# Tuning a nanobody against Blochmannia glutaredoxin

The target is glutaredoxin from Blochmannia.

Target sequence: MSYDIVIYTKKNCPYCDRAKFFLVEQSLIFKEIVLSDDKSDPAYLEMYNRSKGCVTVPQVFINNNHVGGSDDLLKLGRNRKDLEQLLK

Starting nanobody, numbered sequentially along the chain: QVQLVESGGGSVQAGGSLRLSCAASGNTSSLYRMGWFRQGPGKEREGVASIRLSTGSTYYTDSVKGRFTISQDNAKNTIYLQMNSLKPEDTAMYFCAGVAVTNINSPSFEVEFYWGRGTQVTVSS

This is the structural model for those sequences.
């Protein structure tokens, strides 16, 4: 793979679905980590640490750079050059 | 509401082939894309292949390019994943995904992902 994209999500999450749709429309492959309702799920701690304190979904990472949530991802995508720089 | 039903999973030796199918039913007129994700033991669910239903345009994750082919039969509301030259690392639960989109030209467009229950693919060395 020439890039690595990870998104943390939950079930029944419209903002998660919008973020995933954006990635799909850019022809970008991603890994999805679906958080459970159990706050002891190790994936919650992982998301919190990688995002330096975020506790909500979605959270998107491109090549280990924290992009943020759905709105942050869509804002990034308004300028394809910025998105392409992160994909390098 | 959209229902997705996968079939075609099973066990095969390395180098073998399998063909997965995913049939969509319910309110399928809103489906924009369909595709495949997979989840291996102890791994995240990852995208494998996707097809835009209106154009037939496809894309694949790098690890399956040249080995896997996604296709569609719109008359049957069905997509397929032809998996050739299978490797043990392809062992995973394969999930069909469908993306429904409404009001796509509006700032308030709505997106919903639908998922099948998965079909197991096991590749032994």
């Amino acid at each position: 793979m020439s890039y690595d994209i990870v998104i943390y999500t939950k079930k029944n999450c419209p903002y998660c679905d919008r973020a995933k749709f954006f990635l799909v429309e850019q022809s970008l492959i991603f890994k999805e980590i679906v958080l459970s309702d159990d706050k002891s799920d190790p994936a919650y701690l992982e998301m919190y640490n990688r995002s330096k304190g975020c506790v909500t979904v979605p959270q998107v990472f491109i090549n280990n750079n924290h992009v943020g949530g759905s709105d942050d991802l869509l804002k990034l995508g308004r300028n394809r050059k910025d998105l392409e720089q992160l994909l390098k | 509401q959209v229902q997705l039903v996968e079939s075609g999973g099973g066990s095969v030796q390395a180098g073998g082939s399998l063909r997965l199918s995913c049939a969509a039913s319910g309110n399928t007129s809103s489906l924009y894309r369909m595709g495949w994700f997979r989840q291996g033991p102890g791994k995240e669910r990852e995208g494998v292949a996707s097809i835009r239903l209106s154009t037939g345009s496809t894309y694949y994750t790098d690890s399956v390019k040249g080995r896997f082919t996604i296709s569609q039969d719109n008359a049957k509301n069905t997509i397929y994943l032809q998996m050739n030259s299978l490797k043990p690392e392809d062992t995973a639960m394969y999930f069909c995904a469908g993306v429904a989109v409404t009001n796509i030209n509006s700032p308030s467009f709505e997106v919903e992902f639908y998922w099948g229950r998965g079909t197991q693919v096991t590749v032994s060395s």

Every structure and binding outcome here is a computed prediction, not a measurement.

## Step 1: V111Y

Q: Would swapping the parent sequence for the V111Y variant improve predicted binding?

A: No, it's a large setback. The nanobody's Val111, in the CDR3 loop, rests against target Asp17 and Phe21. With tyrosine there, the complex has no reliable pose. A bulky ring may not fit where the compact valine sits.

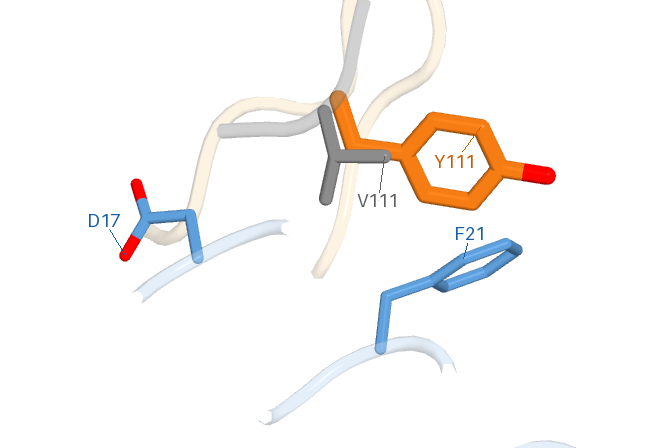
V111Y overlaid on the parent's pose near target Asp17 and Phe21, with the old side chain gray, the new one orange and target residues blue. In every panel, a dashed line is a polar contact in that particular model; the description keeps to bonds found in a majority of the models.

## Step 2: T102L and F113W

Q: True or false: with T102L and F113W, the nanobody is predicted to bind less well than the parent sequence.

A: True, far less well. In CDR3, Thr102 has no consistent target contact, while Phe113 lies against target Asp17, Lys20 and Phe21 and hydrogen-bonds to Asp17 through its own backbone. The variant has no dependable pose, and either substitution could be responsible.

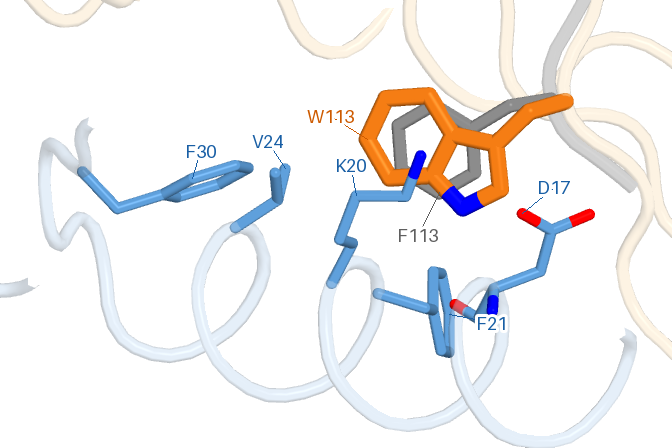
F113W overlaid on the parent's pose among target Asp17, Lys20, Phe21, Val24 and Phe30.

## Step 3: F113N

Q: Is the F113N variant predicted to outperform the parent sequence at binding?

A: No, it underperforms badly, with no convincing placement on the target. Asparagine is small and polar, so it probably cannot replace the broad surface that the nanobody's Phe113 lays against target Phe21 and Lys20.

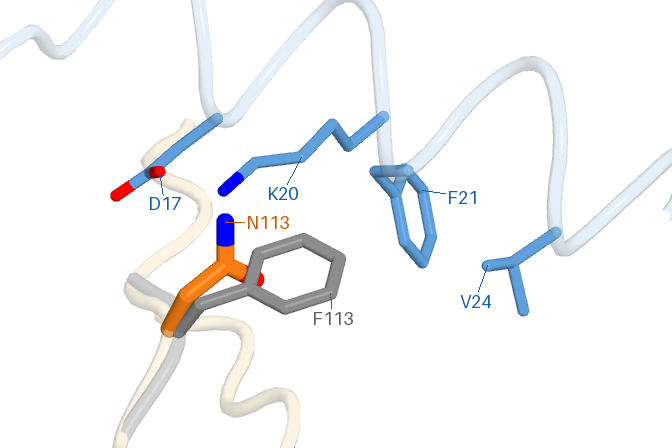
F113N overlaid on the parent's pose beside target Asp17, Lys20, Phe21 and Val24.

## Step 4: E112H

Q: Would E112H hurt how this nanobody is expected to stick to the target?

A: Yes, it's predicted to hurt a lot. Glu112 in CDR3 only grazes target Asp17, yet histidine here leaves the binding pose uncertain. So slight a contact doesn't explain the loss.

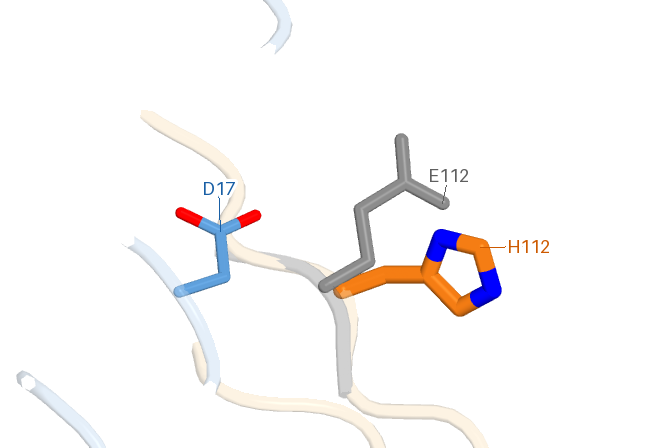
E112H overlaid on the parent's pose near target Asp17.

## Step 5: Y32H and E112T

Q: Would trading the parent sequence for the Y32H and E112T variant improve predicted binding?

A: Yes, it's a large improvement, and both substitutions carry forward. In CDR1, His32 does what tyrosine did, leaning on target Phe21 and Glu25 and hydrogen-bonding to Glu25. In CDR3, Thr112 brushes target Asp17, as glutamate did.

These unchanged contacts don't account for the gain, and neither substitution can claim it alone. Removing a negative charge near Asp17 might contribute, but that cannot be the whole story, since E112H removes it too.

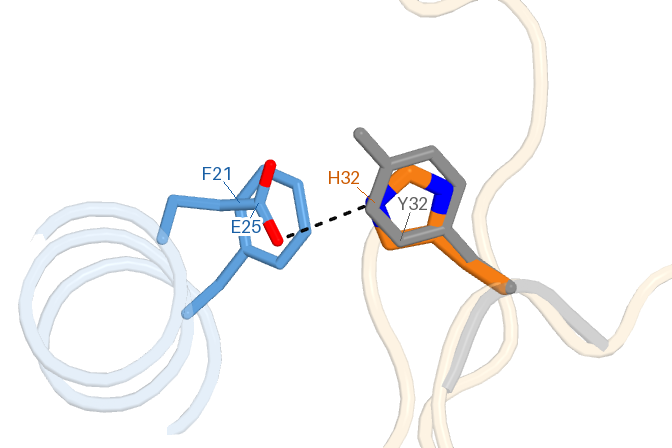
Y32H beside target Phe21 and Glu25.

## Step 6: R33Y

Q: True or false: with R33Y, the nanobody's predicted binding falls below that of the parent sequence.

A: False; it's predicted to bind better, and this becomes the parent sequence. Arg33 in CDR1 touches target Val24 and forms a salt bridge with Glu25. Tyrosine gives up that charge pairing but lies against Phe21, Val24 and Glu25, and the wider packing may compensate.

Other nanobody residues adjust. His32 loses its Phe21 contact and its hydrogen bond to Glu25, while Val111 reaches target Arg18. Tyr59 in CDR2 trades a hydrogen bond to the target's Val24 backbone for bonds to Tyr3 and the Ser27 backbone.

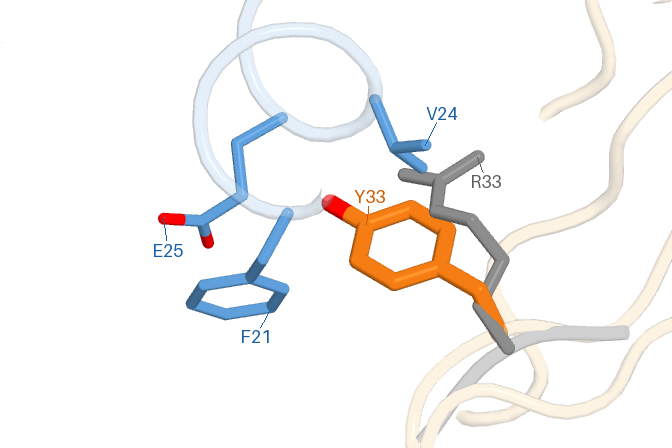
R33Y beside target Phe21, Val24 and Glu25.

## Step 7: F113W

Q: Does the F113W variant outperform the parent sequence in predicted binding?

A: No, they perform about alike, so the parent keeps Phe113. Tryptophan still touches target Asp17 and Lys20, and it hydrogen-bonds to the Asp17 backbone. The larger ring reaches target Val24 and Phe30 but leaves Phe21, while the nanobody's Arg52 loses a salt bridge to target Glu25. Gains and losses appear to cancel.

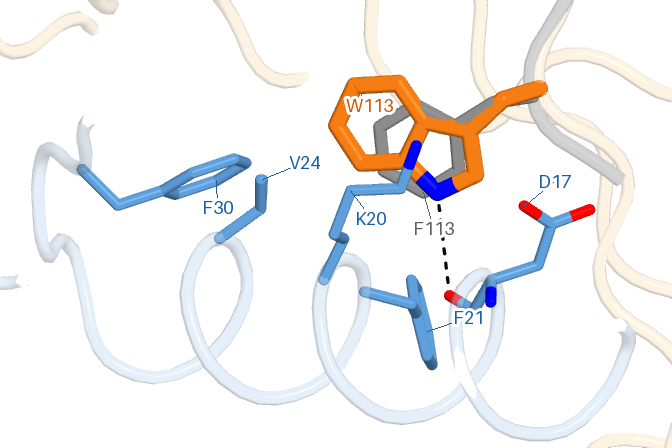
F113W among target Asp17, Lys20, Phe21, Val24 and Phe30.

## Step 8: T112V and F113L

Q: Would T112V with F113L weaken the nanobody's modelled grip on the target?

A: Yes, severely, and no trustworthy pose emerges. In CDR3, valine removes the hydroxyl of Thr112 near target Asp17, and leucine replaces the flat ring against target Lys20 and Phe21. Hydrophobicity alone may not suffice at 113, though the two effects can't be separated.

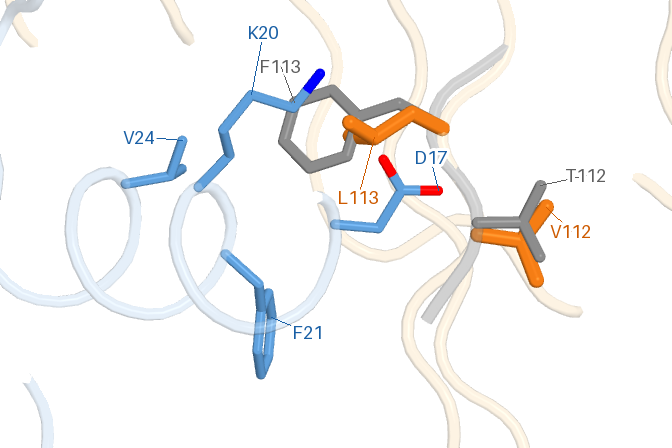
F113L and T112V overlaid on the parent's pose near target Asp17, Lys20, Phe21 and Val24.

## Step 9: Y33W and F113R

Q: Would replacing the parent sequence with the Y33W and F113R variant give a better predicted binder?

A: No, it's a major setback, with no settled pose. Tryptophan at nanobody position 33 may crowd target Phe21, Val24 and Glu25. Arginine at 113 could in principle pair with target Asp17, but it also brings positive charge near Lys20. Either change might be the problem.

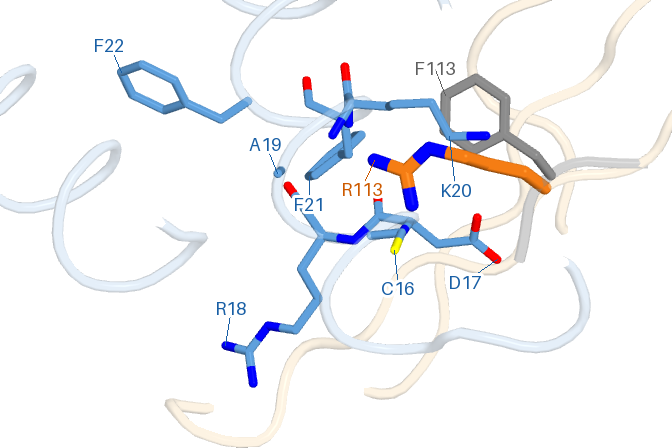
F113R overlaid on the parent's pose beside target Cys16 through Phe22.

## Step 10: A100G and F113Y

Q: True or false: with A100G and F113Y, the nanobody is expected to bind less well than the parent sequence.

A: True, much less well, and its placement becomes unreliable. The nanobody's Ala100 has no regular target contact, but glycine could loosen CDR3. Tyrosine keeps the ring at 113 while adding a hydroxyl that may be hard to accommodate. This pairing can't tell us which matters.

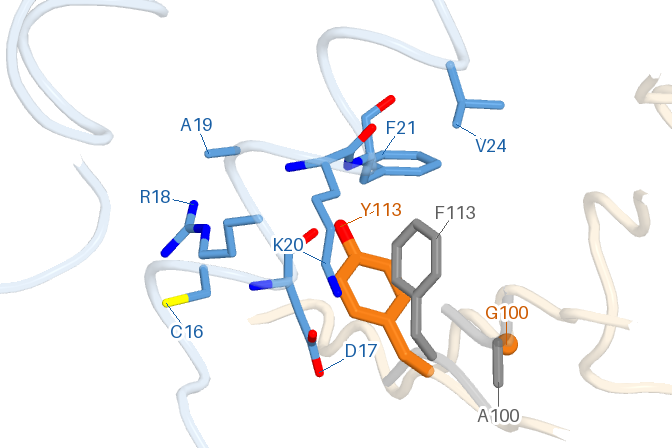
F113Y and A100G overlaid on the parent's pose near target Cys16 through Phe21 and Val24.

## Step 11: V111E

Q: Is the V111E variant expected to bind better than the parent sequence?

A: No, it underperforms by a wide margin and lacks a credible pose. The nanobody's Val111 now touches target Asp17, Arg18 and Phe21. Glutamate might pair with Arg18, but it also puts negative charge beside Asp17 and an aromatic ring. Together with V111Y, this suggests a spot suited to something small and nonpolar.

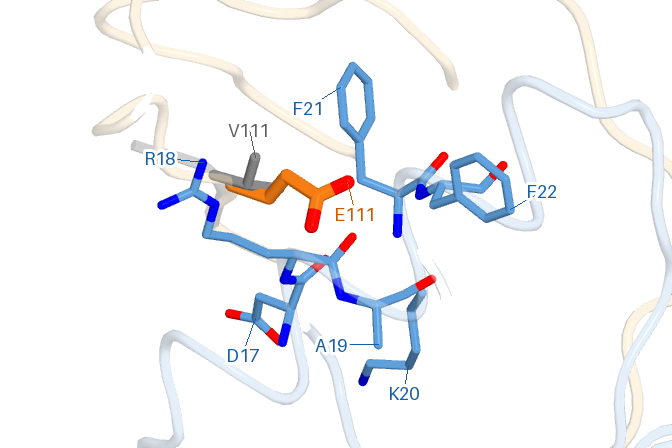
V111E overlaid on the parent's pose beside target Asp17 through Phe22.

## Step 12: Y33R and F113W

Q: Would Y33R with F113W hurt how this nanobody sticks to the target in the prediction?

A: No, it should help, actually, and both substitutions enter the parent sequence. The nanobody's Arg33 restores its salt bridge with target Glu25 and touches Val24. Trp113 covers target Asp17, Lys20, Val24 and Phe30 and hydrogen-bonds to the Asp17 backbone.

The nanobody's His32 regains its Phe21 contact and Glu25 hydrogen bond. Its Tyr59 bonds to the Val24 backbone again, releasing Tyr3 and the Ser27 backbone, and its Arg52 loses the bridge to Glu25.

This design differs from the step 5 variant only by F113W, so tryptophan helps alongside Arg33, although it makes little difference alongside Tyr33. Perhaps it costs Arg52 its bridge, a loss that matters less when Arg33 pairs with Glu25. The drop in step 2 therefore likely reflects T102L or the earlier residues at 32 and 112.

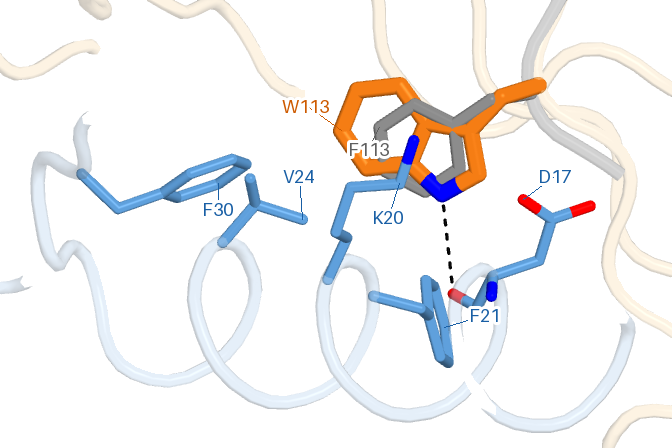
F113W beside target Asp17, Lys20, Phe21, Val24 and Phe30.

## Step 13: V101P and P107L

Q: Would moving from the parent sequence to the V101P and P107L variant improve predicted binding?

A: No, it's a steep setback, without a reliable pose. In CDR3, Val101 rests on target Phe21 and Pro107 skims target Arg18. Adding one proline and removing another may reshape the loop, though neither change is tested alone.

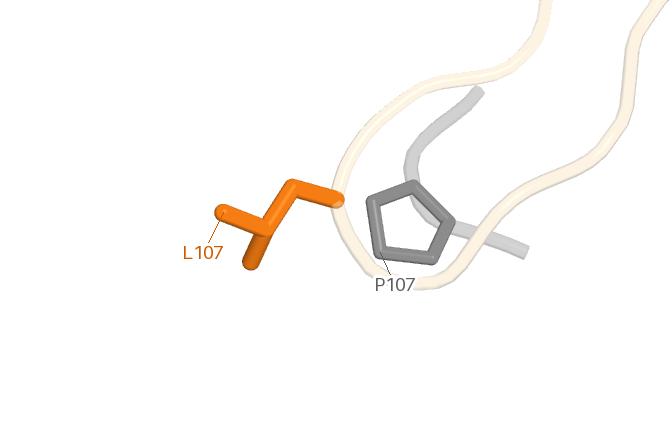
P107L overlaid on the parent's pose, with no target residue close enough to draw.

## Step 14: V99Y

Q: True or false: with V99Y, the nanobody's predicted binding is weaker than the parent sequence's.

A: True, far weaker. Val99 in CDR3 touches target Phe21. Tyrosine keeps that contact, reaches Val24 and hydrogen-bonds to Glu25, and the nanobody's Arg52 regains its bridge to Glu25. However, the nanobody's His32 loses target Phe21 and its Trp113 loses target Phe30. The big ring may displace well-placed neighbors, so extra contacts need not mean a better fit.

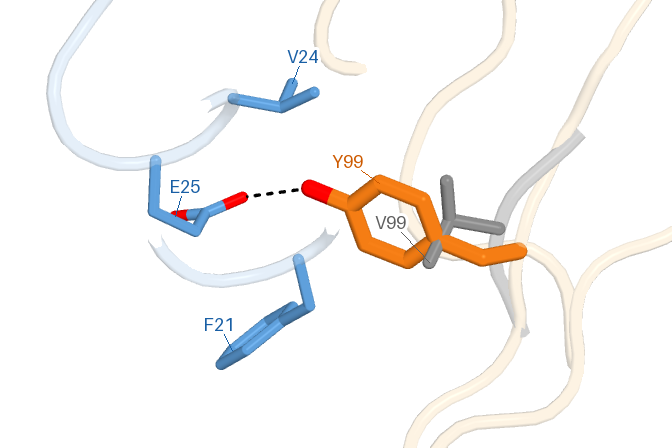
V99Y beside target Phe21, Val24 and Glu25.

## Step 15: Y59W and P107V

Q: Does the variant with Y59W and P107V beat the parent sequence at modelled binding?

A: No, it falls far short, and its pose is uncertain. Tyr59 in CDR2 lies along target Ser27, Leu28 and Ile29 and hydrogen-bonds to the Val24 backbone. Tryptophan is bulkier and lacks the hydroxyl, while valine at 107 removes a constraint on CDR3. Either could cause the drop.

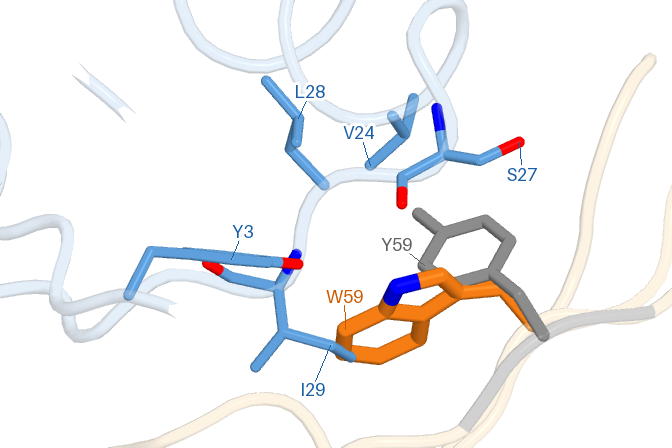
Y59W overlaid on the parent's pose near target Tyr3, Val24, Ser27, Leu28 and Ile29.

## Step 16: P107G and W113Y

Q: Would P107G with W113Y harm the nanobody's expected hold on the target?

A: Yes, it's predicted to hurt greatly, leaving no dependable pose. Glycine may make CDR3 too flexible, and tyrosine may not span the stretch from target Asp17 to Phe30 as the nanobody's Trp113 does. Their contributions remain tangled.

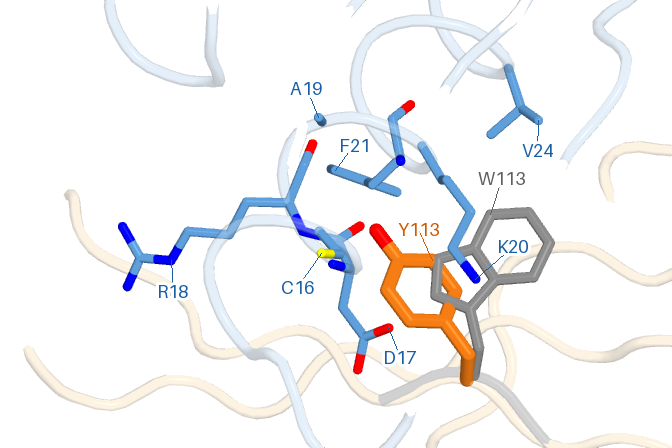
W113Y overlaid on the parent's pose near target Cys16 through Phe21 and Val24.

## Step 17: V101T

Q: Would swapping the parent sequence for the V101T variant strengthen predicted binding?

A: No, it's a large setback, with no convincing pose. Threonine is nearly valine's shape, with a hydroxyl replacing one methyl group. That suggests the nanobody needs a nonpolar surface where position 101 meets target Phe21.

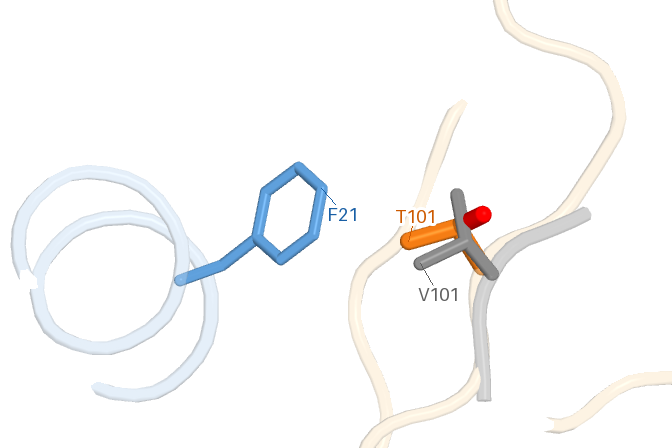
V101T overlaid on the parent's pose beside target Phe21.

## Step 18: V101L and W113K

Q: True or false: with V101L and W113K, the nanobody is predicted to bind less well than the parent sequence.

A: True, far less well, and the pose is unresolved. Leucine keeps nanobody position 101 nonpolar but changes its shape against target Phe21. Lysine at 113 gives up the ring and brings positive charge toward target Lys20. Both are plausible causes.

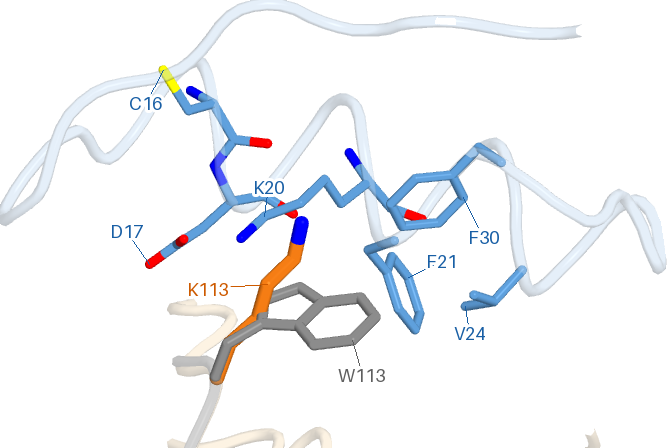
W113K overlaid on the parent's pose near target Cys16, Asp17, Lys20, Phe21, Val24 and Phe30.

## What this target wants from a binder

The best design comes from step 12 and carries Y32H, E112T and F113W. It has a confidently modelled interface and is predicted to bind far better than the starting nanobody.

Final sequence: QVQLVESGGGSVQAGGSLRLSCAASGNTSSLHRMGWFRQGPGKEREGVASIRLSTGSTYYTDSVKGRFTISQDNAKNTIYLQMNSLKPEDTAMYFCAGVAVTNINSPSFEVTWYWGRGTQVTVSS

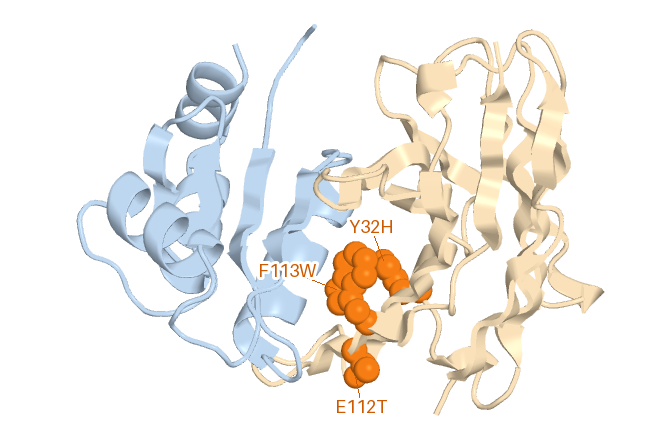
The final complex, with the target pale blue, the nanobody pale orange and the side chains that differ from the start shown as orange spheres.

The predictions favor a close fit around the target helix bearing Phe21. The nanobody's His32, Val99, Val101, Phe109 and Val111 all meet that ring, and compact, nonpolar valine is preferred to every alternative tried at 99, 101 and 111.

At nanobody position 113, they favor a large aromatic residue, ideally tryptophan reaching target Val24 and Phe30. It works best with Arg33, which joins His32 in bonding to target Glu25. His32 and Thr112 are supported only as a pair.

The nanobody's Tyr59 lines the target's Ser27 to Ile29 loop. Its framework engages the adjoining strand, with Gly47 and Arg45 making backbone hydrogen bonds to target Phe30 and Glu32, Arg45 adding a salt bridge, and Phe37 and Glu44 supplying packing. These framework positions are untested.

The predictions argue against bulky rings at nanobody positions 99 and 111, a hydroxyl at 101, negative charge at 111, histidine at 112 and a small polar residue at 113. Charged residues at 113 and replacements for Pro107 also call for caution, though these fare poorly only in combination with other substitutions.